# Fitting a nanobody to a hydrophobic patch on HypC

A phenylalanine on a loop marks this site on the bacterial hydrogenase maturation factor HypC, offering a nanobody an aromatic ring to pack around. Every structure and binding outcome described here is computed rather than measured.

Target sequence: MCLAVPGRVLSISGDDPLTRLGRVDFGGIVKEINLAFAPQARIGDHVLAHVGFAIAVIDEAEAARVFEHLRKMNELEHEERNAP

Starting nanobody: QLQLQESGPGLVKPSETLSLTCTVSGGPVLGSDTVGSWIRQPPGKGLEWIGHIDYDGSTFYNPSLKNRVTISVDTSKNQFSLKLSSVTAADTAVYYCARLDIDLPQIESRGQGTLVTVSS

Structure prediction before any mutation:
Amino acid sequence: MCLAVPGRVLSISGDDPLTRLGRVDFGGIVKEINLAFAPQARIGDHVLAHVGFAIAVIDEAEAARVFEHLRKMNELEHEERNAP
Amino acid sequence: QLQLQESGPGLVKPSETLSLTCTVSGGPVLGSDTVGSWIRQPPGKGLEWIGHIDYDGSTFYNPSLKNRVTISVDTSKNQFSLKLSSVTAADTAVYYCARLDIDLPQIESRGQGTLVTVSS
Repeated sequence: MCLAVPGRVLSISGDDPLTRLGRVDFGGIVKEINLAFAPQARIGDHVLAHVGFAIAVIDEAEAARVFEHLRKMNELEHEERNAP
Repeated sequence: QLQLQESGPGLVKPSETLSLTCTVSGGPVLGSDTVGSWIRQPPGKGLEWIGHIDYDGSTFYNPSLKNRVTISVDTSKNQFSLKLSSVTAADTAVYYCARLDIDLPQIESRGQGTLVTVSS
């Protein structure tokens, strides 16, 4: 299952609702994300990104919870793959 | 040139399932760098992403809707479809199917949209 990944909006370019782009920081990796499906997103906000598009705006606490959930899933997958 | 066209009933009763089909002409239903997406715009509001399906059949849904959404593809008919269960008046919107380019990223092409009204 591909998951939506939280990131923080660093900058926004363009005024058109369909082509507005954000540069989003995903823990040190910055990518351009289309903001058409998150029209309320502003610089400093956290968004959930999926396949190059922001699909929701989330607050810092929710972003932290999503990061922790992803980290736990990665650890569980490693434990399962490495079990003797 | 790709053309996308939505089809399905424009009126759905509360608690029933909204069902729409997107027919793709002028090319394959999905390419490896695109996803087929459903998007909606409630009256007076911005676009809301419903979900999409990629070329290998994997589906991804908006968490706010995920328990009610099913997206599928039928490559033999060059179509992908939306089912949204248990609808209420809040689901009244113009529904669009679209192909999204995930590398640019941008909305590559979309249909004209079809109004679906949820009413008793």

Numbering runs sequentially along each chain, not by an antibody scheme, and mutations are always in the binder. The loop phenylalanine, target Phe37, initially meets binder Ile39 and Trp49 from the framework and Leu100 and Ile107 from CDR3, the third binding loop. CDR2 lies against target His50. The starting nanobody is the current lead until a mutant surpasses it.

## CDR3 and its neighbours

When you put Phe60 to Ser, Pro105 to Thr and Gln106 to Lys into the binder, predicted affinity falls. In the lead, Phe60 of CDR2 rests on target Cys2 and His50. Pro105 of CDR3 lies against target Gly52 and Phe53, its backbone hydrogen-bonded to target Asn34, while Gln106 only grazes the site. The mutant has no reliable placement, so its contacts are unknown.

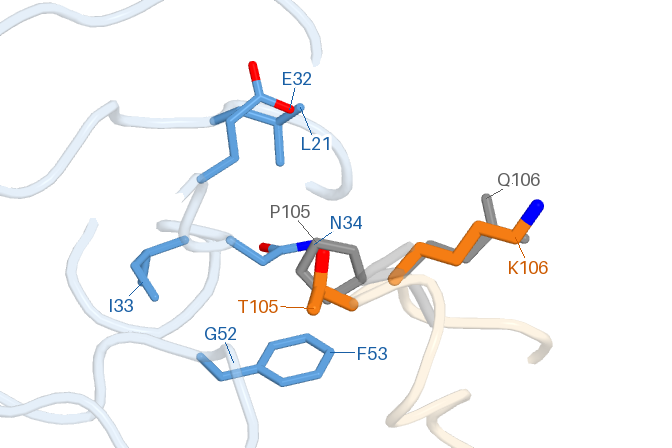
Pro105 to Thr and Gln106 to Lys near target Asn34, Gly52 and Phe53, with old side chains gray, new ones orange and target residues blue. These views use one predicted model apiece and draw its polar contacts as dashes; some don't hold up in repeat predictions, and the text doesn't count them.

The prediction is that Phe60 to Val, Pro105 to Ile and Gln106 to Ser weaken binding. Again no dependable pose emerges. Positions 60 and 105 stay nonpolar this time, which suggests that hydrophobicity alone may not replace the shapes of their rings.

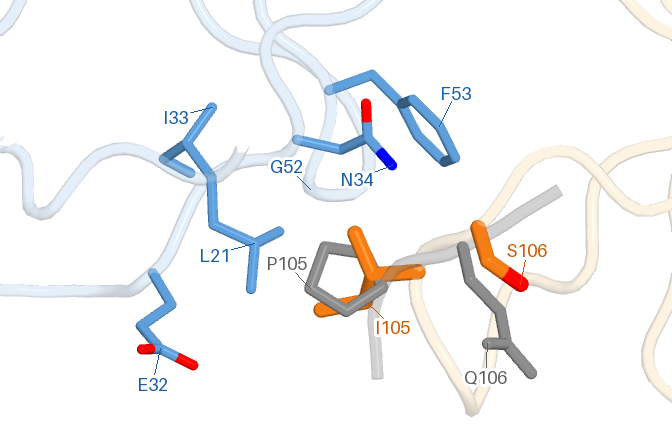
Pro105 to Ile and Gln106 to Ser near target Asn34, Gly52 and Phe53.

Assuming the binder acquires Gly36 to Ala, Ile102 to Thr and Gln106 to Ser, the complex is expected to be more stable. Ala36 in CDR1 has no lasting target contact, Thr102 keeps the packing on target Val51, and Ser106 still brushes target Asn34 and Phe53. Framework Leu47 newly reaches target Phe37, perhaps through a shift in seating, though no single mutation can take credit. This mutant becomes the current lead.

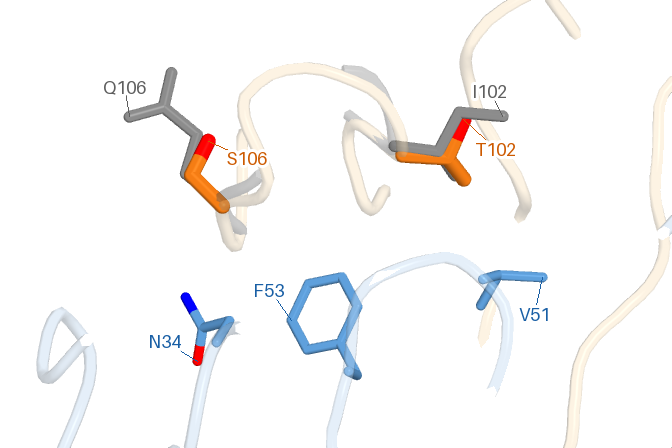
Ile102 to Thr and Gln106 to Ser with target Asn34, Val51 and Phe53.

## Around target Phe37 and Phe53

Given Thr102 to Pro and Ile107 to Tyr, the model expects greatly diminished binding. The original residues cover target Val51 and Phe37, respectively, and the mutant cannot be placed with confidence. Proline may distort CDR3, or tyrosine may be too large for isoleucine's space.

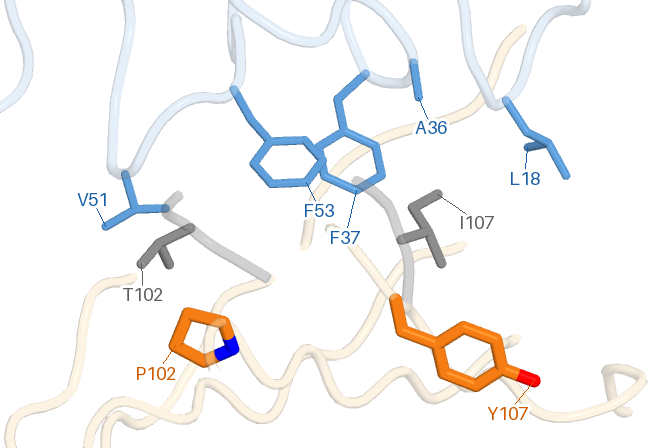
Ile107 to Tyr and Thr102 to Pro, laid onto the earlier design's pose, near target Phe37, Val51 and Phe53.

Predicted binding for the mutant with Asp54 to Leu, Leu100 to Tyr and Ile107 to Val is far weaker than for the current lead. Asp54 of CDR2 has no stable partner on the target, but Leu100 touches target Phe37 and Phe53, and Ile107 shares the former. The new pose is uncertain; enlarging one aliphatic residue while shortening the other plausibly spoils their fit.

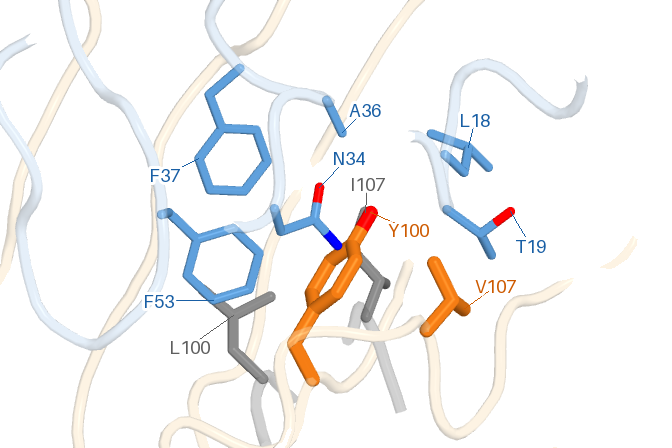
Leu100 to Tyr and Ile107 to Val beside target Phe37 and Phe53.

For this binder, combining Phe60 to Tyr, Leu100 to Val and Thr102 to Ile severely hinders modelled binding. The lead uses these positions to cover target His50, Phe37, Phe53 and Val51, and the mutant finds no convincing pose. Valine may be too short to reach both target phenylalanines, although the other mutations could also contribute.

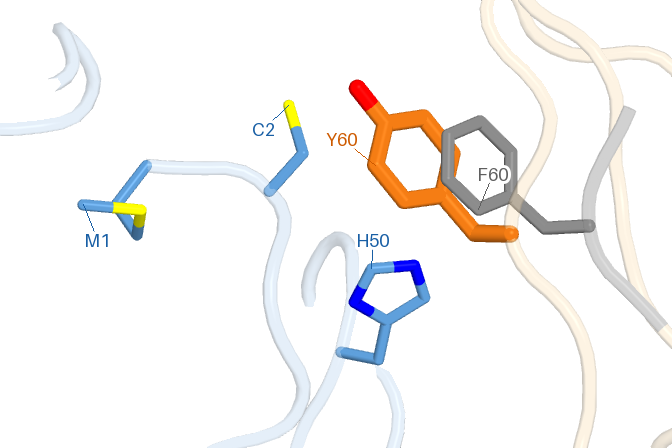
Phe60 to Tyr near target Met1, Cys2 and His50.

When you introduce Val35 to Ile, Asp54 to Tyr and Pro105 to Tyr, predicted affinity drops sharply. Of the replaced residues, only Pro105 steadily engages the target, at Ile33, Asn34, Gly52 and Phe53. A tyrosine might crowd that spot, but there is no trustworthy pose to confirm it.

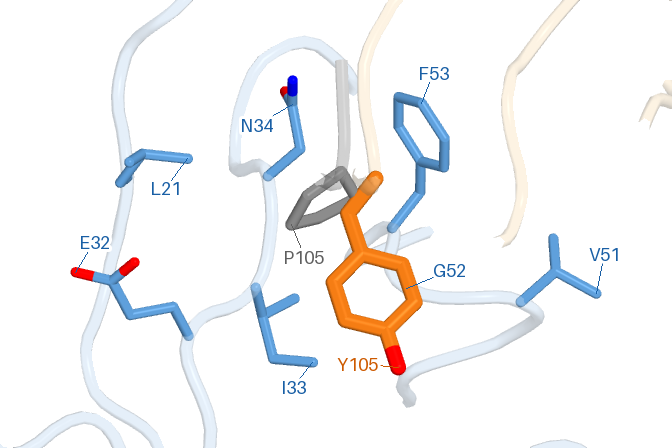
Pro105 to Tyr among target Ile33, Asn34, Gly52 and Phe53.

The expectation is that Pro105 to Met, Ser106 to Val and Ile107 to Val weaken binding greatly. This stretch normally spans target Asn34, Phe53 and Phe37, and its new contacts are unresolved. Methionine lacks proline's backbone restraint and valine is smaller than isoleucine, so the loop may lose both shape and reach.

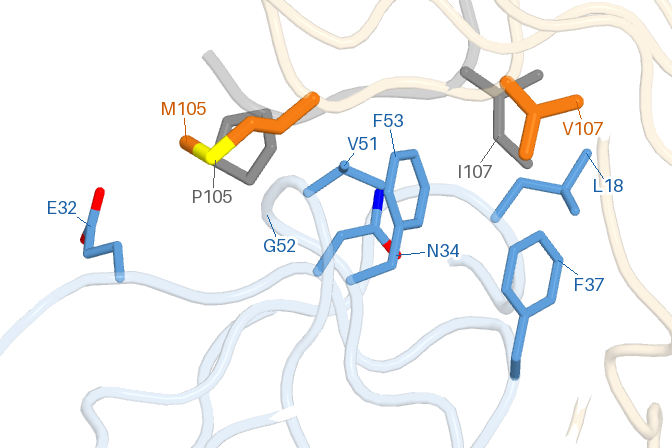
Pro105 to Met and Ile107 to Val near target Asn34, Phe37 and Phe53.

## Target His50 and the periphery

If the binder acquires Phe60 to His, Asp103 to Glu and Leu104 to Lys, the modelled complex is more stable. His60 keeps a ring against target His50, Glu103 makes no steady contact, and Lys104 only skims target Glu32, as leucine did. A positive charge near that acid could help, but the contacts do not establish why binding is predicted to improve. All three mutations join the current lead.

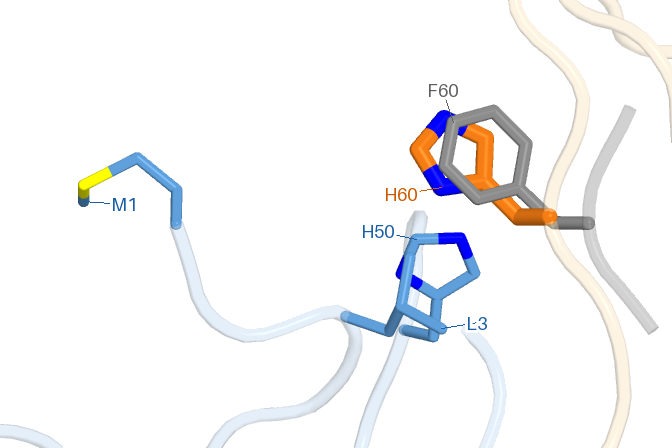
Phe60 to His near target Met1, Leu3 and His50.

Given His52 to Tyr, Leu100 to Tyr and Ser106 to Val, expect much poorer binding. In the lead, His52 of CDR2 sits against target His50 and Val51, and Leu100 against target Phe37 and Phe53. Larger rings may overfill both places, though the mutant's placement is too uncertain to tell.

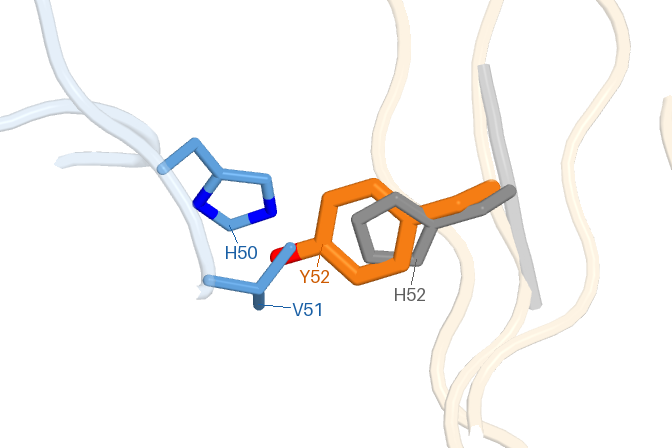
His52 to Tyr, laid onto the earlier design's pose, beside target His50 and Val51.

Computed binding for the mutant with Pro28 to Ser and Leu30 to Phe is stronger than for the current lead. Neither CDR1 position holds a target contact before or after, so the contacts leave this gain unexplained. Both mutations are carried forward.

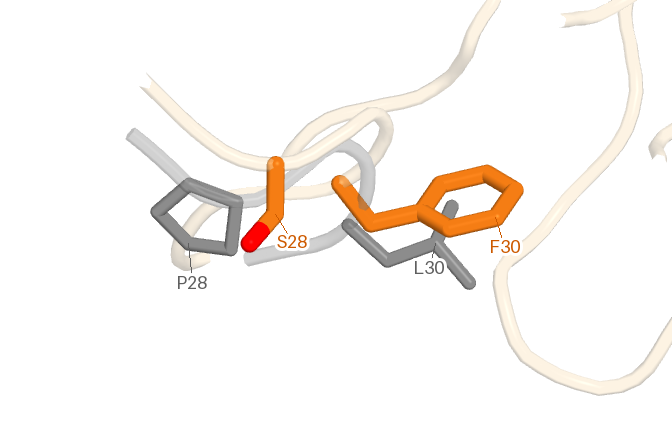
Pro28 to Ser and Leu30 to Phe, with no target residue close enough to draw.

## Across the CDR3 and CDR2 surface

Together, Pro105 to Thr, Ser106 to Thr and Ile107 to Met strongly hinder predicted binding. Thr105 retains the backbone hydrogen bond but stops packing against target Ile33 and Asn34. Met107 keeps target Phe37 and loses Phe53, which Ile107 reaches in the current lead. The hydrogen bond apparently cannot make up for reduced packing.

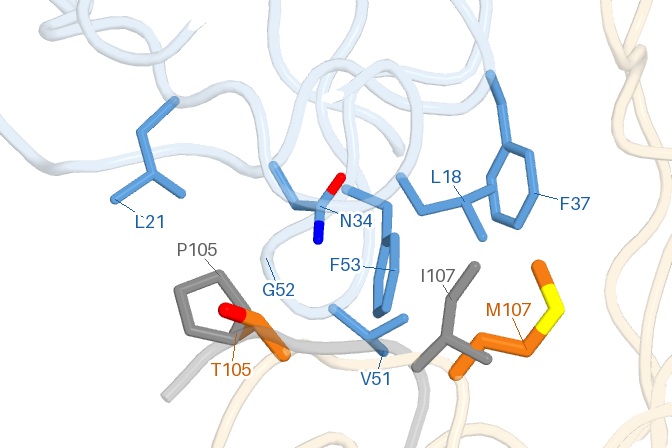
Pro105 to Thr and Ile107 to Met near target Asn34, Phe37 and Phe53.

When you put in Leu100 to Ile and Ser106 to Arg, computed affinity falls. Ile100 still meets target Phe37 and Phe53, and Arg106 remains marginal. Elsewhere, binder Leu47 loses target Phe37 and binder Pro105 loses target Ile33, suggesting that mutations can preserve their own contacts while unsettling others.

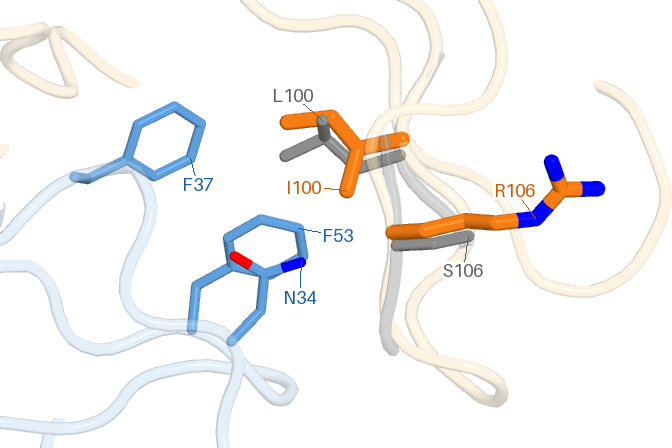
Leu100 to Ile and Ser106 to Arg with target Asn34, Phe37 and Phe53.

The prediction for His52 to Tyr with Thr102 to Arg is weaker binding. Tyr52 maintains contact with target His50 and Val51, and Arg102 with target Val51, but binder His60 separates from target His50. The larger side chains may nudge CDR2 out of position.

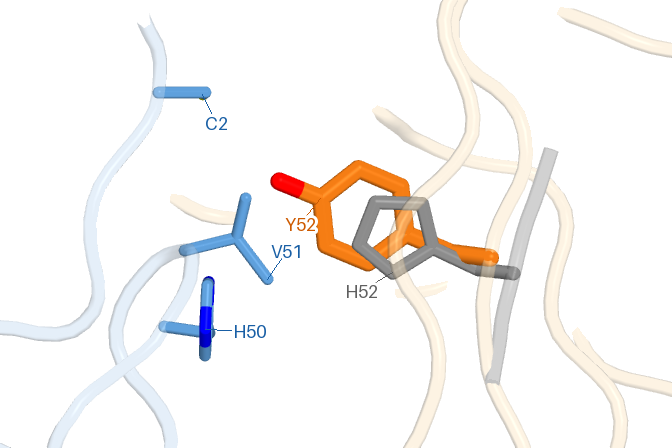
His52 to Tyr near target Cys2, His50 and Val51.

Assuming the binder takes His52 to Tyr and Asp101 to Met, the complex is predicted to be far less stable. Tyr52 keeps its packing and adds a hydrogen bond to target His50, while position 101 still just grazes target Phe53. Binder Pro105 loses target Ile33. These small shifts hardly explain so large a decline; Asp101 might support the shape of CDR3.

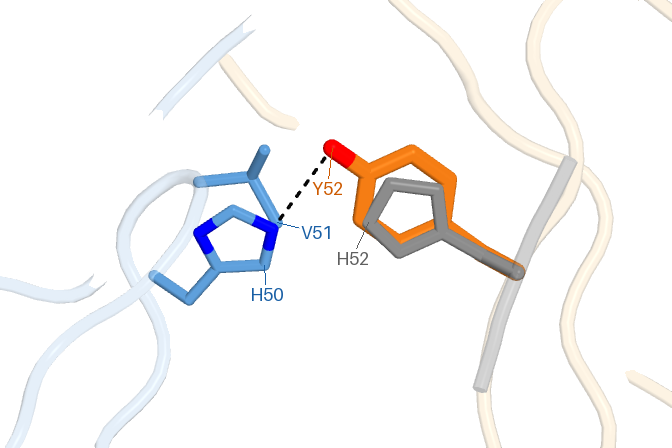
His52 to Tyr beside target His50 and Val51.

Given Thr102 to Leu and Ile107 to Phe, the model expects sharply reduced binding. The lead's contacts here, with target Val51, Phe37 and Phe53, give way to an unresolved pose. As with tyrosine earlier, an aromatic ring at 107 may fit poorly, though both mutants also alter position 102.

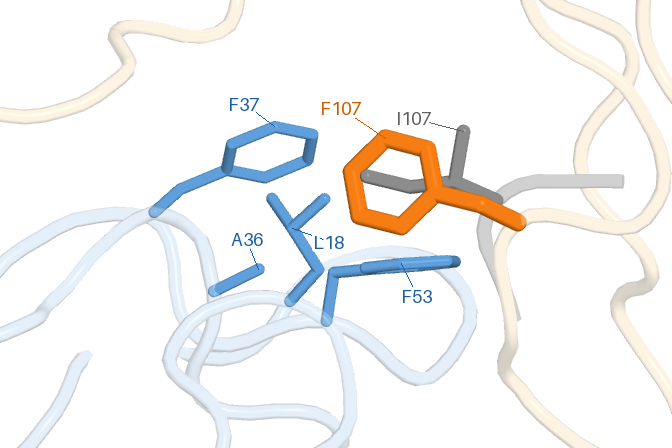
Ile107 to Phe near target Leu18, Ala36, Phe37 and Phe53.

Modelled binding with His60 to Phe, Lys104 to Ser and Pro105 to Thr lies far below that of the current lead. Phe60 touches target Cys2 and His50, as His60 does here, and neither residue at 104 has a steady contact. Thr105 keeps the backbone hydrogen bond but packs only against target Gly52, while binder Leu47 loses target Leu18. The missing proline is again a plausible cause.

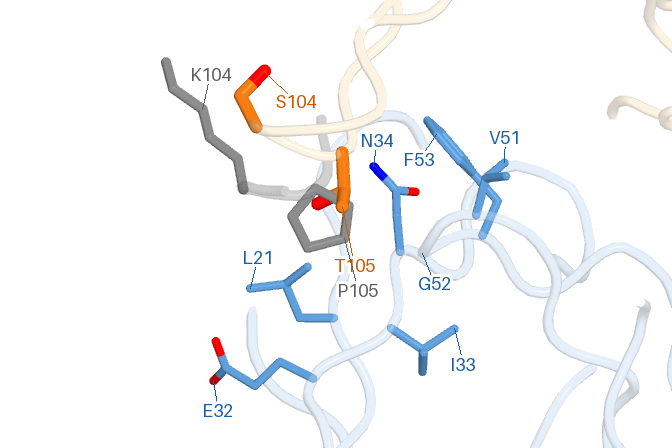
Pro105 to Thr and Lys104 to Ser near target Glu32, Ile33, Asn34, Gly52 and Phe53.

For this binder, His60 to Asp, Ser106 to Ala and Ile107 to Leu greatly hinder predicted binding. Asp60 retains target His50 but loses Cys2. Leu107 leaves target Phe37 and only brushes Asn34 and Phe53, and binder Pro105 loses its hydrogen bond. Leucine and isoleucine are the same size, so branching may matter here.

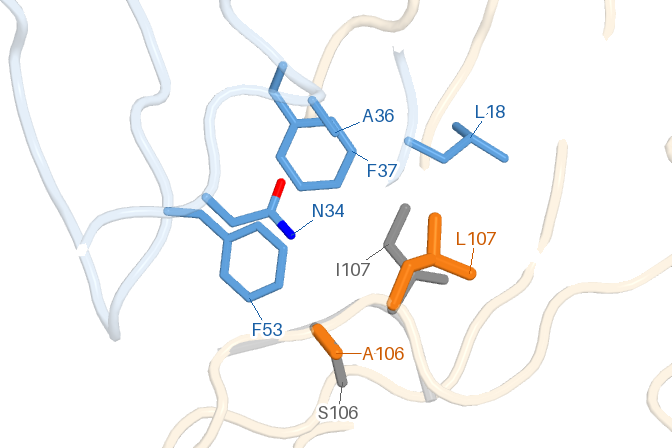
Ile107 to Leu and Ser106 to Ala near target Asn34, Phe37 and Phe53.

## The whole interface

The best design is the lead formed on adding Pro28 to Ser and Leu30 to Phe. It also carries Gly36 to Ala, Phe60 to His, Ile102 to Thr, Asp103 to Glu, Leu104 to Lys and Gln106 to Ser. Its predicted binding is far better than the starting nanobody's, with moderate confidence in the modelled interface.

Final sequence: QLQLQESGPGLVKPSETLSLTCTVSGGSVFGSDTVASWIRQPPGKGLEWIGHIDYDGSTHYNPSLKNRVTISVDTSKNQFSLKLSSVTAADTAVYYCARLDTEKPSIESRGQGTLVTVSS

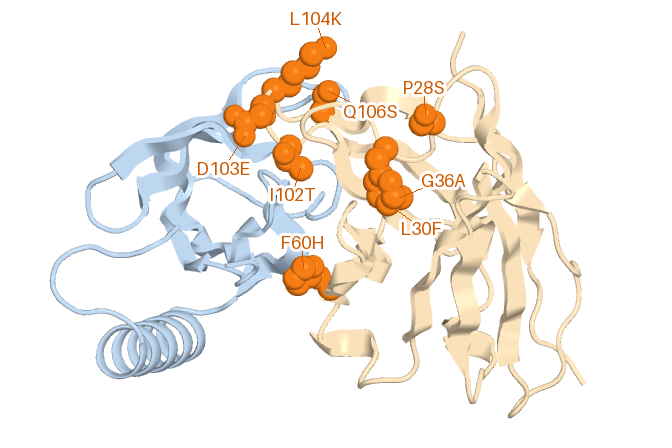
The final complex, with the target pale blue, the binder pale orange and side chains that differ from the start as orange spheres.

The predictions favor a close hydrophobic fit around target Phe37, supplied by binder Ile39, Leu47, Trp49, Leu100 and Ile107, with the last two also covering target Phe53. They favor proline at 105, packed against target Ile33, Asn34, Gly52 and Phe53 and hydrogen-bonded through its backbone to target Asn34. Around target His50 and Val51, the preferred design uses moderately sized polar residues: His52, His60 and Thr102.

The predictions argue against replacing Pro105, changing the size or branching of Leu100 or Ile107, and putting tyrosine at 52. Because these mutations always come with others, each lesson is an inference. The predicted gains come from keeping that core intact while changing its edges and residues outside the contact surface.